# Mutating a minibinder against a RelE family toxin

The binder covered a mixed surface on a type II toxin-antitoxin system RelE family toxin from Burkholderiales: several strands, neighbouring loops, a basic stretch of helix near the N-terminus and a helix near the C-terminus.

Target sequence: MELQFDITRRFEKDMDRLSKDDQRRIAVSIDKYAAGFDVDRGDSTHHIYQPHMPPLPEGFDSSLYVLRATQQIRVILTIENDPLFDRKLVTLIRVVKHDLLDRAFNSIVESLYQQLRSGGQGNG

Starting binder, with 64 residues and two helices: SRYEEILELYRESLRIADEVSKELGLSSEETDKIRRFIRRIFERMLIVDAVNEEDEEERRRRRR

Predicted structure:
């Protein structure tokens, strides 16, 4: 199975604020743990877990995960298995210090739910 | 709207996956994997869009 990465602009900005040593540790951790993570089993590991999300409409299935990249640093990412091309897709969304994780994660979830409510709730 | 278009594409993608799976004689296990991928990749699309919109709005404010 081939591993493919995509990176958001916000993740790049987050990374740029960190030391070069932390950037290297984060990159090593992503490569090491994302490659081995099996999304089809759904089991959290010590390094990668799926935070609680409210139920999503339309049968959407959450692809958000958190990686413990270092003791103090967390990466928010999506992970999918693509059965059509036999590859794992990893999208890097945010990288934040541990004490900011809940705020960053909840901001993403709130934005997602606002979009879904607006798109699904026409008055016409 | 953009989100209504994304939702329509999502629903159509699920329907197409079912049609193609039937035509190709895929097992139910193979079909379920494709449907799960569709459900997850469309959520990922919405997440990336939300994050990009926040970043673009922040950039606009900083230019003032």
């Amino acid at each position: 199975m081939e591993l493919q990465f995509d990176i958001t602009r916000r993740f790049e900005k987050d990374m740029d604020r960190l030391s070069k040593d932390d950037q290297r540790r984060i990159a090593v951790s992503i490569d090491k743990y994302a490659a081995g993570f099996d999304v089809d089993r759904g089991d959290s590991t010590h390094h990668i877990y799926q935070p609680h999300m409210p139920p999503l409409p339309e049968g959407f299935d959450s692809s958000l995960y958190v990686l413990r990249a270092t003791q103090q640093i967390r990466v928010i990412l999506t992970i999918e298995n693509d059965p059509l091309f036999d590859r794992k897709l990893v999208t890097l969304i945010r990288v934040v210090k541990h004490d900011l994780l809940d705020r960053a994660f909840n901001s993403i979830v709130e934005s997602l739910y606002q979009q879904l409510r607006s798109g699904g709730q026409g008055n016409g | 709207s953009r989100y209504e278009e994304i939702l329509e594409l999502y629903r159509e993608s699920l329907r197409i996956a079912d049609e193609v799976s039937k035509e190709l004689g895929l097992s139910s296990e193979e079909t379920d994997k494709i449907r799960r991928f569709i459900r997850r990749i469309f959520e990922r699309m919405l997440i990336v869009d939300a994050v990009n919109e926040e970043d673009e709005e922040e950039r606009r404010r900083r230019r003032r």

All structures and outcomes here were computed, not measured. A script chose the mutations, and each design was built on and compared with the running best, initially the starting binder.

## Glu54Phe

The binder's Glu54 hydrogen-bonded to the target's Ser107 and Ser111. Glu54Phe left the predicted hold on the target looser. The ring only grazed those serines and target Arg10, so losing a hydrogen-bond acceptor probably cost more than the added bulk returned.

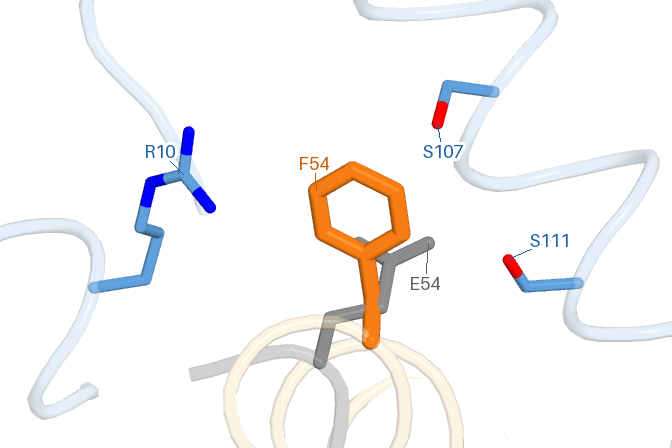
Glu54Phe beside target Arg10, Ser107 and Ser111, with the old side chain gray, the new one orange and target residues blue. In every panel, a dashed line is a polar contact in that particular model; some don't hold up in repeat predictions, and the text doesn't count them.

## Tyr3Thr

Binder Tyr3 lay against target Gln115 and hydrogen-bonded to it. Predicted binding after Tyr3Thr remained comparable. Threonine lost the bond but touched Gln115 and Gly119, suggesting that the bond was dispensable.

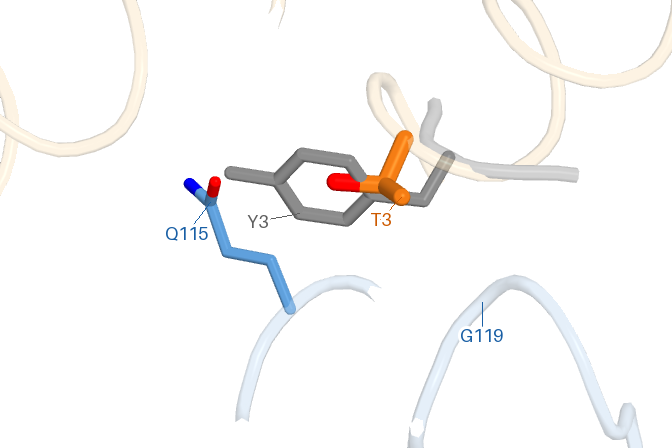
Tyr3Thr with target Gln115 and Gly119.

## Glu4Leu and Lys33Val

Binder Glu4 brushed target Gly119, while binder Lys33 rested on target Pro83. The computed call for this pair was that binding went down. Both replacements kept the same partners, although some packing elsewhere disappeared. Neither mutation could be blamed individually.

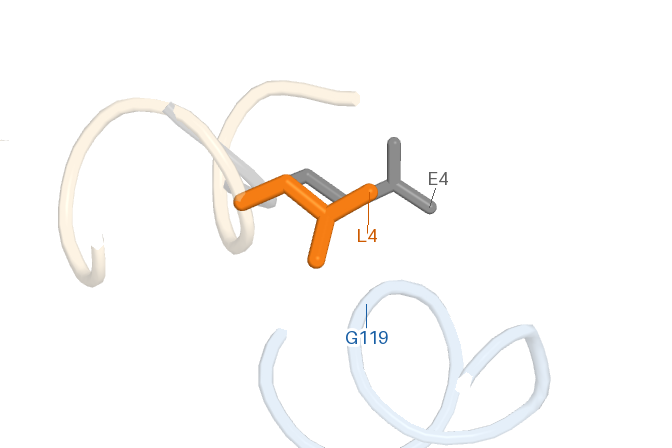
Glu4Leu with target Gly119.

## Phe37Trp

Binder Phe37 nestled against the target's Glu80, Asn81, Asp82, Pro83 and Leu89. With Phe37Trp, the modelled grip loosened. Tryptophan hydrogen-bonded to the Asn81 backbone and touched Asp82, Pro83 and Leu84, but gave up Glu80 and Leu89. The larger ring apparently could not settle into the same seat.

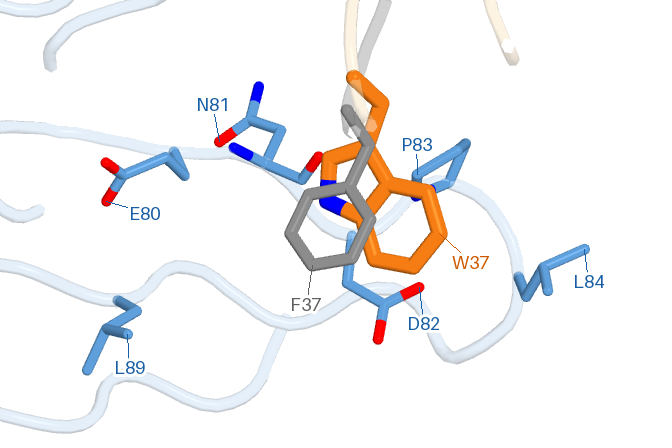
Phe37Trp with target Glu80 to Leu84 and Leu89.

## Phe42Met

Binder Phe42 made only glancing contact with target Phe60. Predicted binding deteriorated after Phe42Met. Methionine touched Phe60 just as lightly, so the local contacts offered little explanation.

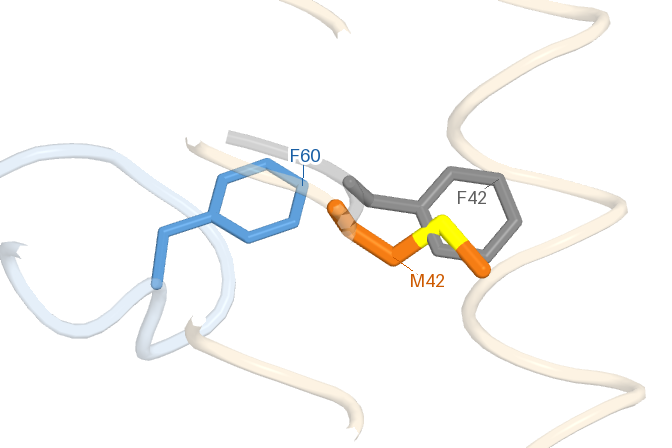
Phe42Met with target Phe60.

## Arg44Asn

Binder Arg44 formed a salt bridge with target Asp6, lay across Thr78, Glu80 and Thr91, and hydrogen-bonded to Thr91. The prediction for Arg44Asn put binding down. Asparagine hydrogen-bonded to both threonines but lost the salt bridge and packing. These strands seemed to want arginine's reach and positive charge.

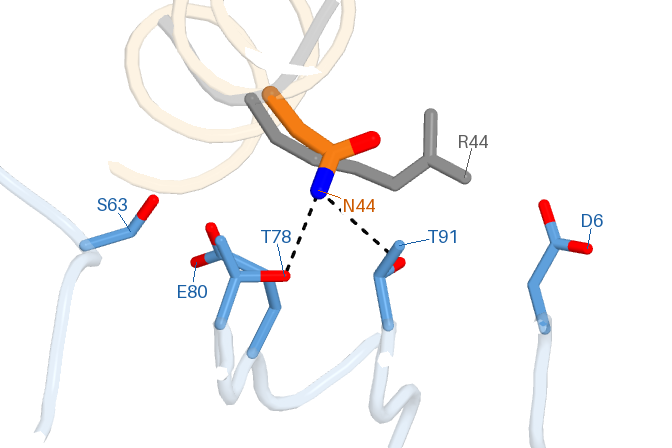
Arg44Asn with target Asp6, Ser63, Thr78, Glu80 and Thr91.

## Leu46Phe and Val48Phe

Binder Leu46 sat against target Phe60 and Leu112, and binder Val48 skimmed target Thr91 and Ile93. Together, these mutations left the predicted hold far looser. No reliable bound arrangement emerged. The added rings may have crowded the interface, but either or both could have been responsible.

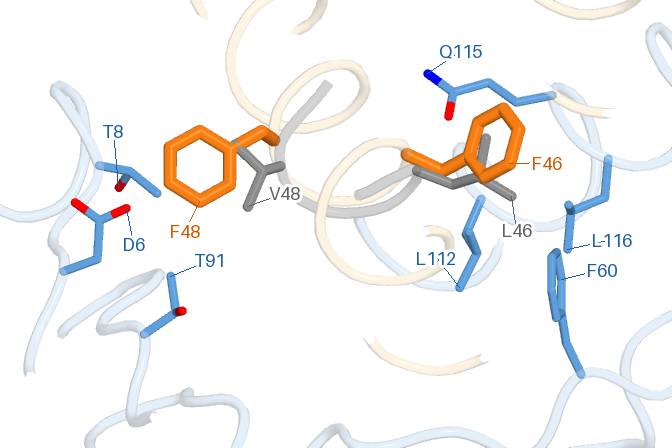
Leu46Phe and Val48Phe near target Phe60, Thr91 and Leu112, among others.

## Phe37Lys

Binder Phe37 still occupied its site on target Glu80 to Pro83 and Leu89. Modelled binding deteriorated after Phe37Lys. Lysine left that site for a salt bridge with target Asp40, which binder Arg36 lost. Taken with the tryptophan result, this suggested that phenylalanine's particular shape mattered.

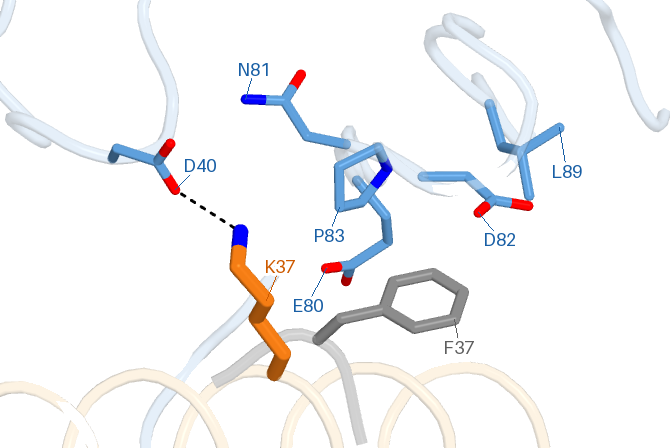
Phe37Lys with target Asp40, Glu80 to Pro83 and Leu89.

## Tyr3Trp and Arg62His

Binder Tyr3 touched and hydrogen-bonded to target Gln115, while binder Arg62 sat near the similarly charged target Lys13. The computed call here was flat binding. Tryptophan bonded to the Gln115 backbone and extended onto Leu116 and Gly119, and histidine had no lasting target contact. Broader packing and less apparent repulsion brought no net benefit.

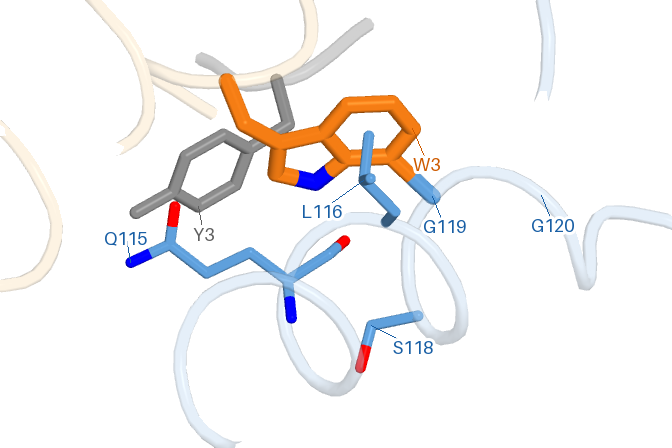
Tyr3Trp with target Gln115, Leu116 and Ser118 to Gly120.

## Arg39Gln and Asp49Gly

Binder Arg39 leaned on target Gly59 and hydrogen-bonded to its backbone, and binder Asp49 grazed target Gln115. The pair loosened the predicted hold. Glutamine kept the bond without the packing, while glycine made no consistent contact. Lost packing or glycine's tendency to destabilize helices could have explained the drop.

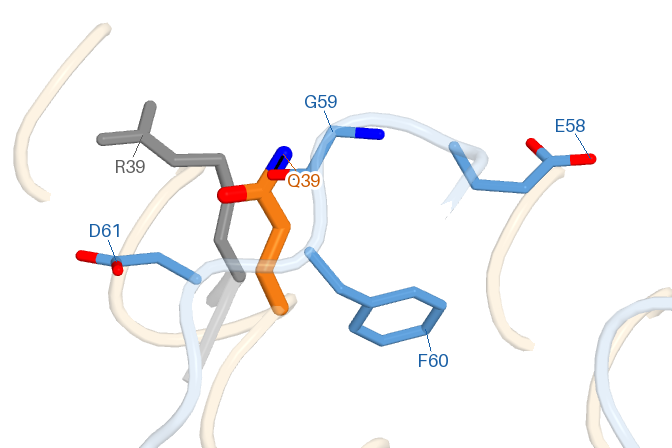
Arg39Gln with target Glu58, Gly59, Phe60 and Asp61.

## Arg35Leu

Binder Arg35, in the second helix, had no persistent contact with the target. Predicted binding improved after Arg35Leu, and this became the running best. Leucine had no such contact either, but binder Tyr10 gained a hydrogen bond to the backbone of target Phe60, and binder Arg39 now packed against that residue. The effect was presumably indirect, perhaps through how the binder's helices sat together.

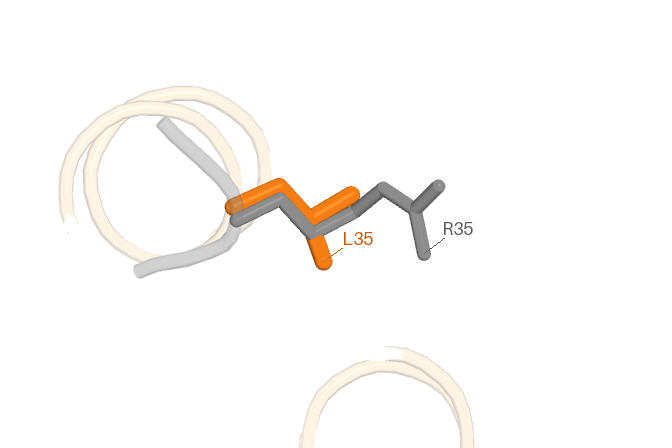
Arg35Leu, with no target residue near enough to draw.

## Tyr3Trp

In the new running best, binder Tyr3 touched target Gln115, Leu116 and Gly119. The prediction for Tyr3Trp alone was flat binding. Tryptophan retained only Gln115. As with threonine, the result suggested a position fairly indifferent to size.

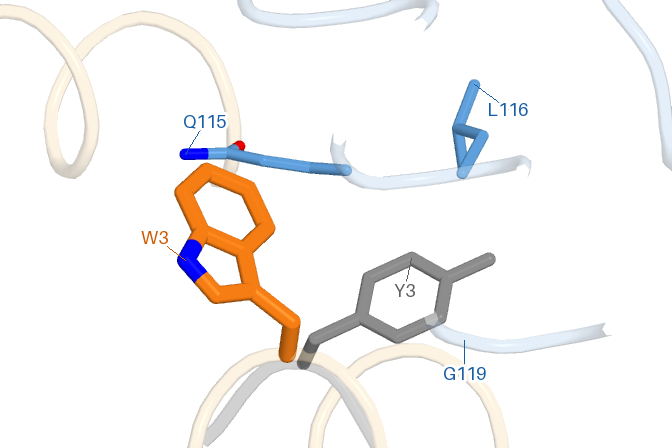
Tyr3Trp with target Gln115, Leu116 and Gly119.

## Arg40Gln

Binder Arg40 lay against target Asp61 and Ser63, hydrogen-bonding to Tyr65 and the backbones of Ser62 and Ile79. Arg40Gln tightened the modelled hold and was carried forward. Glutamine packed against Asp61, Ser63 and Glu80 without those bonds, and binder Glu43 lost its bonds to target Ser63. The contacts did not explain the gain, though a smaller, neutral side chain may have been easier to bury.

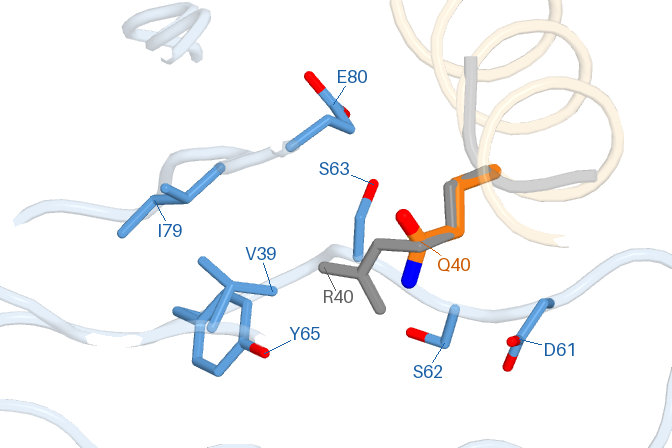
Arg40Gln with target Val39, Asp61 to Ser63, Tyr65, Ile79 and Glu80.

## Tyr10Ile and Glu58His

Binder Tyr10 packed against target Glu58 and Phe60 and hydrogen-bonded to the Glu58 backbone. The binder's own Glu58 brushed target Arg10 and Lys13. Computed binding deteriorated after these mutations. Isoleucine touched Gly59 and Phe60 without a hydrogen bond, histidine had no regular partner, and binder Arg11 lost its salt bridge to target Glu58. A weaker grip on this loop was a plausible cause, although the mutations were not separated.

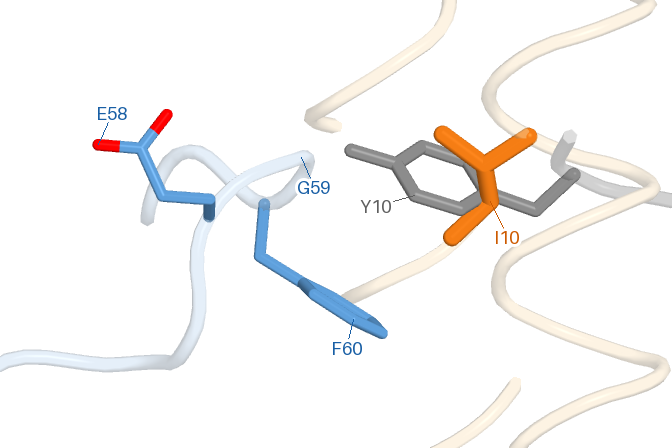
Tyr10Ile with target Glu58, Gly59 and Phe60.

## Phe37Lys and Asn52Tyr

Binder Phe37 rested on target Glu80 to Pro83 and Leu89, and binder Asn52 lightly touched target Thr8 and Arg9. The predicted call was that binding fell sharply. Lysine lay along Asp82 to Leu84 and formed a salt bridge with Asp82, but approached the target's positive Arg87. Tyrosine found no stable partner. Since Phe37Lys had already fared worse alone, it probably contributed, but the tyrosine's share was unknown.

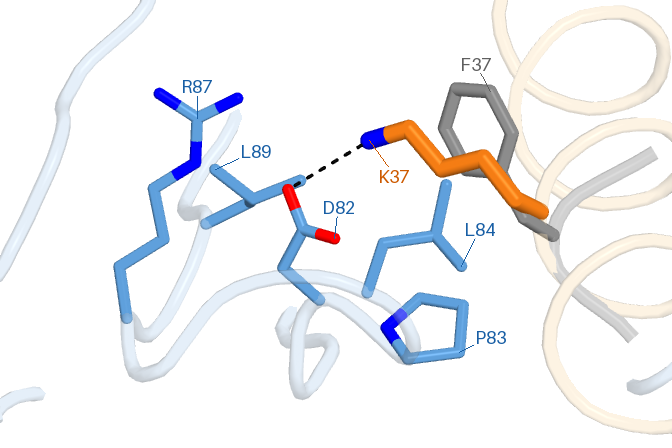
Phe37Lys with target Asp82 to Leu84, Arg87 and Leu89, the old binder overlaid on the new pose.

## Arg61Glu

Binder Arg61 did not consistently touch the target. Arg61Glu left the predicted hold as it was. Glutamate also stayed clear, and although binder Glu58 gained a salt bridge with target Lys13, the charge at position 61 seemed to matter little.

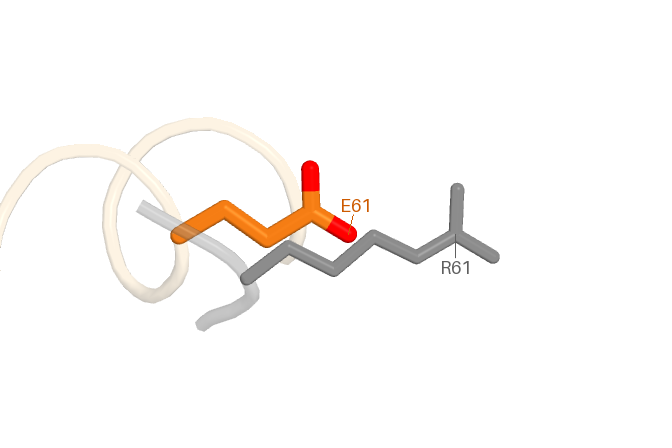
Arg61Glu, with no target residue in drawing range.

## Glu43Phe and Arg62Leu

Binder Glu43 lay against target Leu56, Phe60 and Ser62 and hydrogen-bonded to the Ser62 backbone. Binder Arg62 by now had no steady partner. Modelled binding improved after the pair, giving a new running best.

Phenylalanine reached target Met53, Leu56 and the stretch from Phe60 to Leu64, while Leu62 stayed off the target. Binder Gln40 also gained a hydrogen bond to target Asp61, and binder Ala50 engaged target Ser111 and Leu112. Burying a charge is costly, so a ring in this largely nonpolar site was a plausible source of the gain, but neither mutation was tested alone.

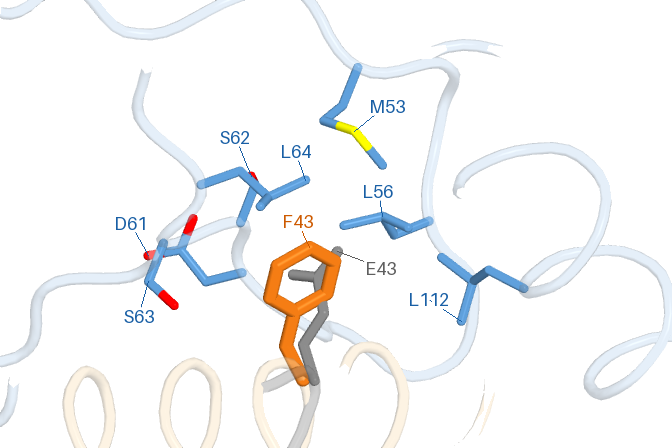
Glu43Phe with target Met53, Leu56, Asp61 to Leu64 and Leu112.

## Leu26Phe

Binder Leu26, in the loop between the helices, made no lasting target contact. The computed call for Leu26Phe was flat binding. Phenylalanine made none either, consistent with a position outside the interface.

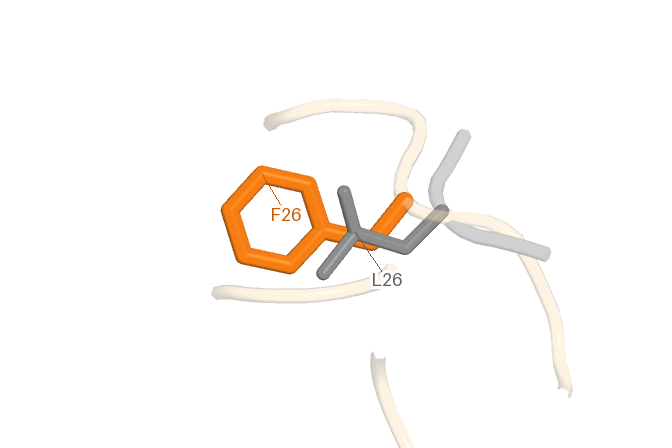
Leu26Phe, with no target residue close enough to show.

## Ala50Ile

Binder Ala50 packed against target Ser111 and Leu112, and its backbone hydrogen-bonded to Ser111. Ala50Ile left the predicted hold about the same. Isoleucine kept the packing but lost the bond, and nearby contacts were reshuffled. The site apparently tolerated extra bulk without rewarding it.

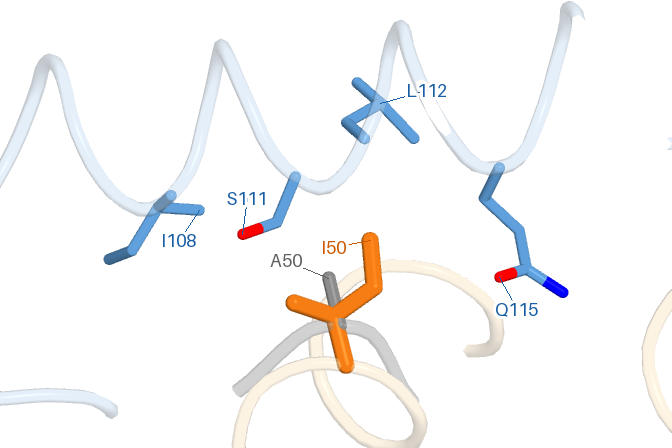
Ala50Ile with target Ile108, Ser111, Leu112 and Gln115.

## The overall best design

The best design carried Arg35Leu, Arg40Gln, Glu43Phe and Arg62Leu. It was predicted to bind far better than the starting binder, with a confidently modelled interface.

Final sequence: SRYEEILELYRESLRIADEVSKELGLSSEETDKILRFIRQIFFRMLIVDAVNEEDEEERRRLRR

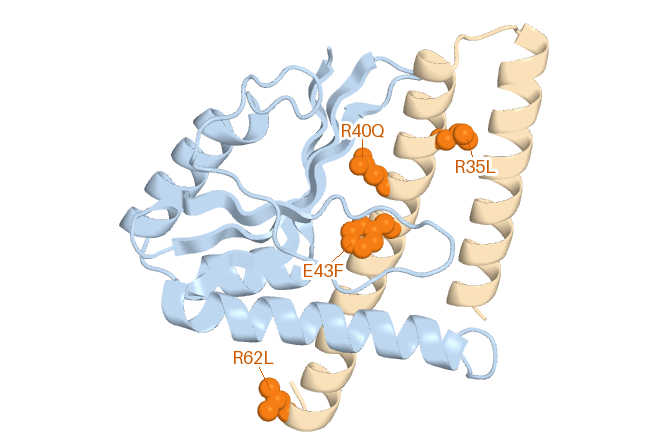
The final complex, with the target pale blue, the binder pale orange and the changed side chains as orange spheres.

## What this target wanted from a binder

The predictions favored a nonpolar centre, with binder Phe43 among target Met53, Leu56, Phe60 and Leu64, and binder Leu46 against target Phe60 and Leu112. The evidence for both came from paired mutations. Single mutations supported phenylalanine at binder position 37, beside target Pro83 and Leu89, and at position 42, beside target Phe60.

Around that centre, the models favored well-placed polar groups: binder Arg44 reaching target Asp6, binder Glu54 bonding to target Ser107 and, less certainly, binder Tyr10 bonding to the target loop backbone at Glu58 to Phe60. They preferred glutamine to arginine at binder position 40 and leucine to arginine at the non-contacting position 35. Binder positions 3, 26, 50 and 61 tolerated the substitutions tried.

The predictions argued against tryptophan or lysine at binder position 37, shortening Arg44 to asparagine, putting a ring at 54, and enlarging 46 and 48 together. A new salt bridge or hydrogen bond was no guarantee of better predicted binding, particularly when it came at the expense of packing.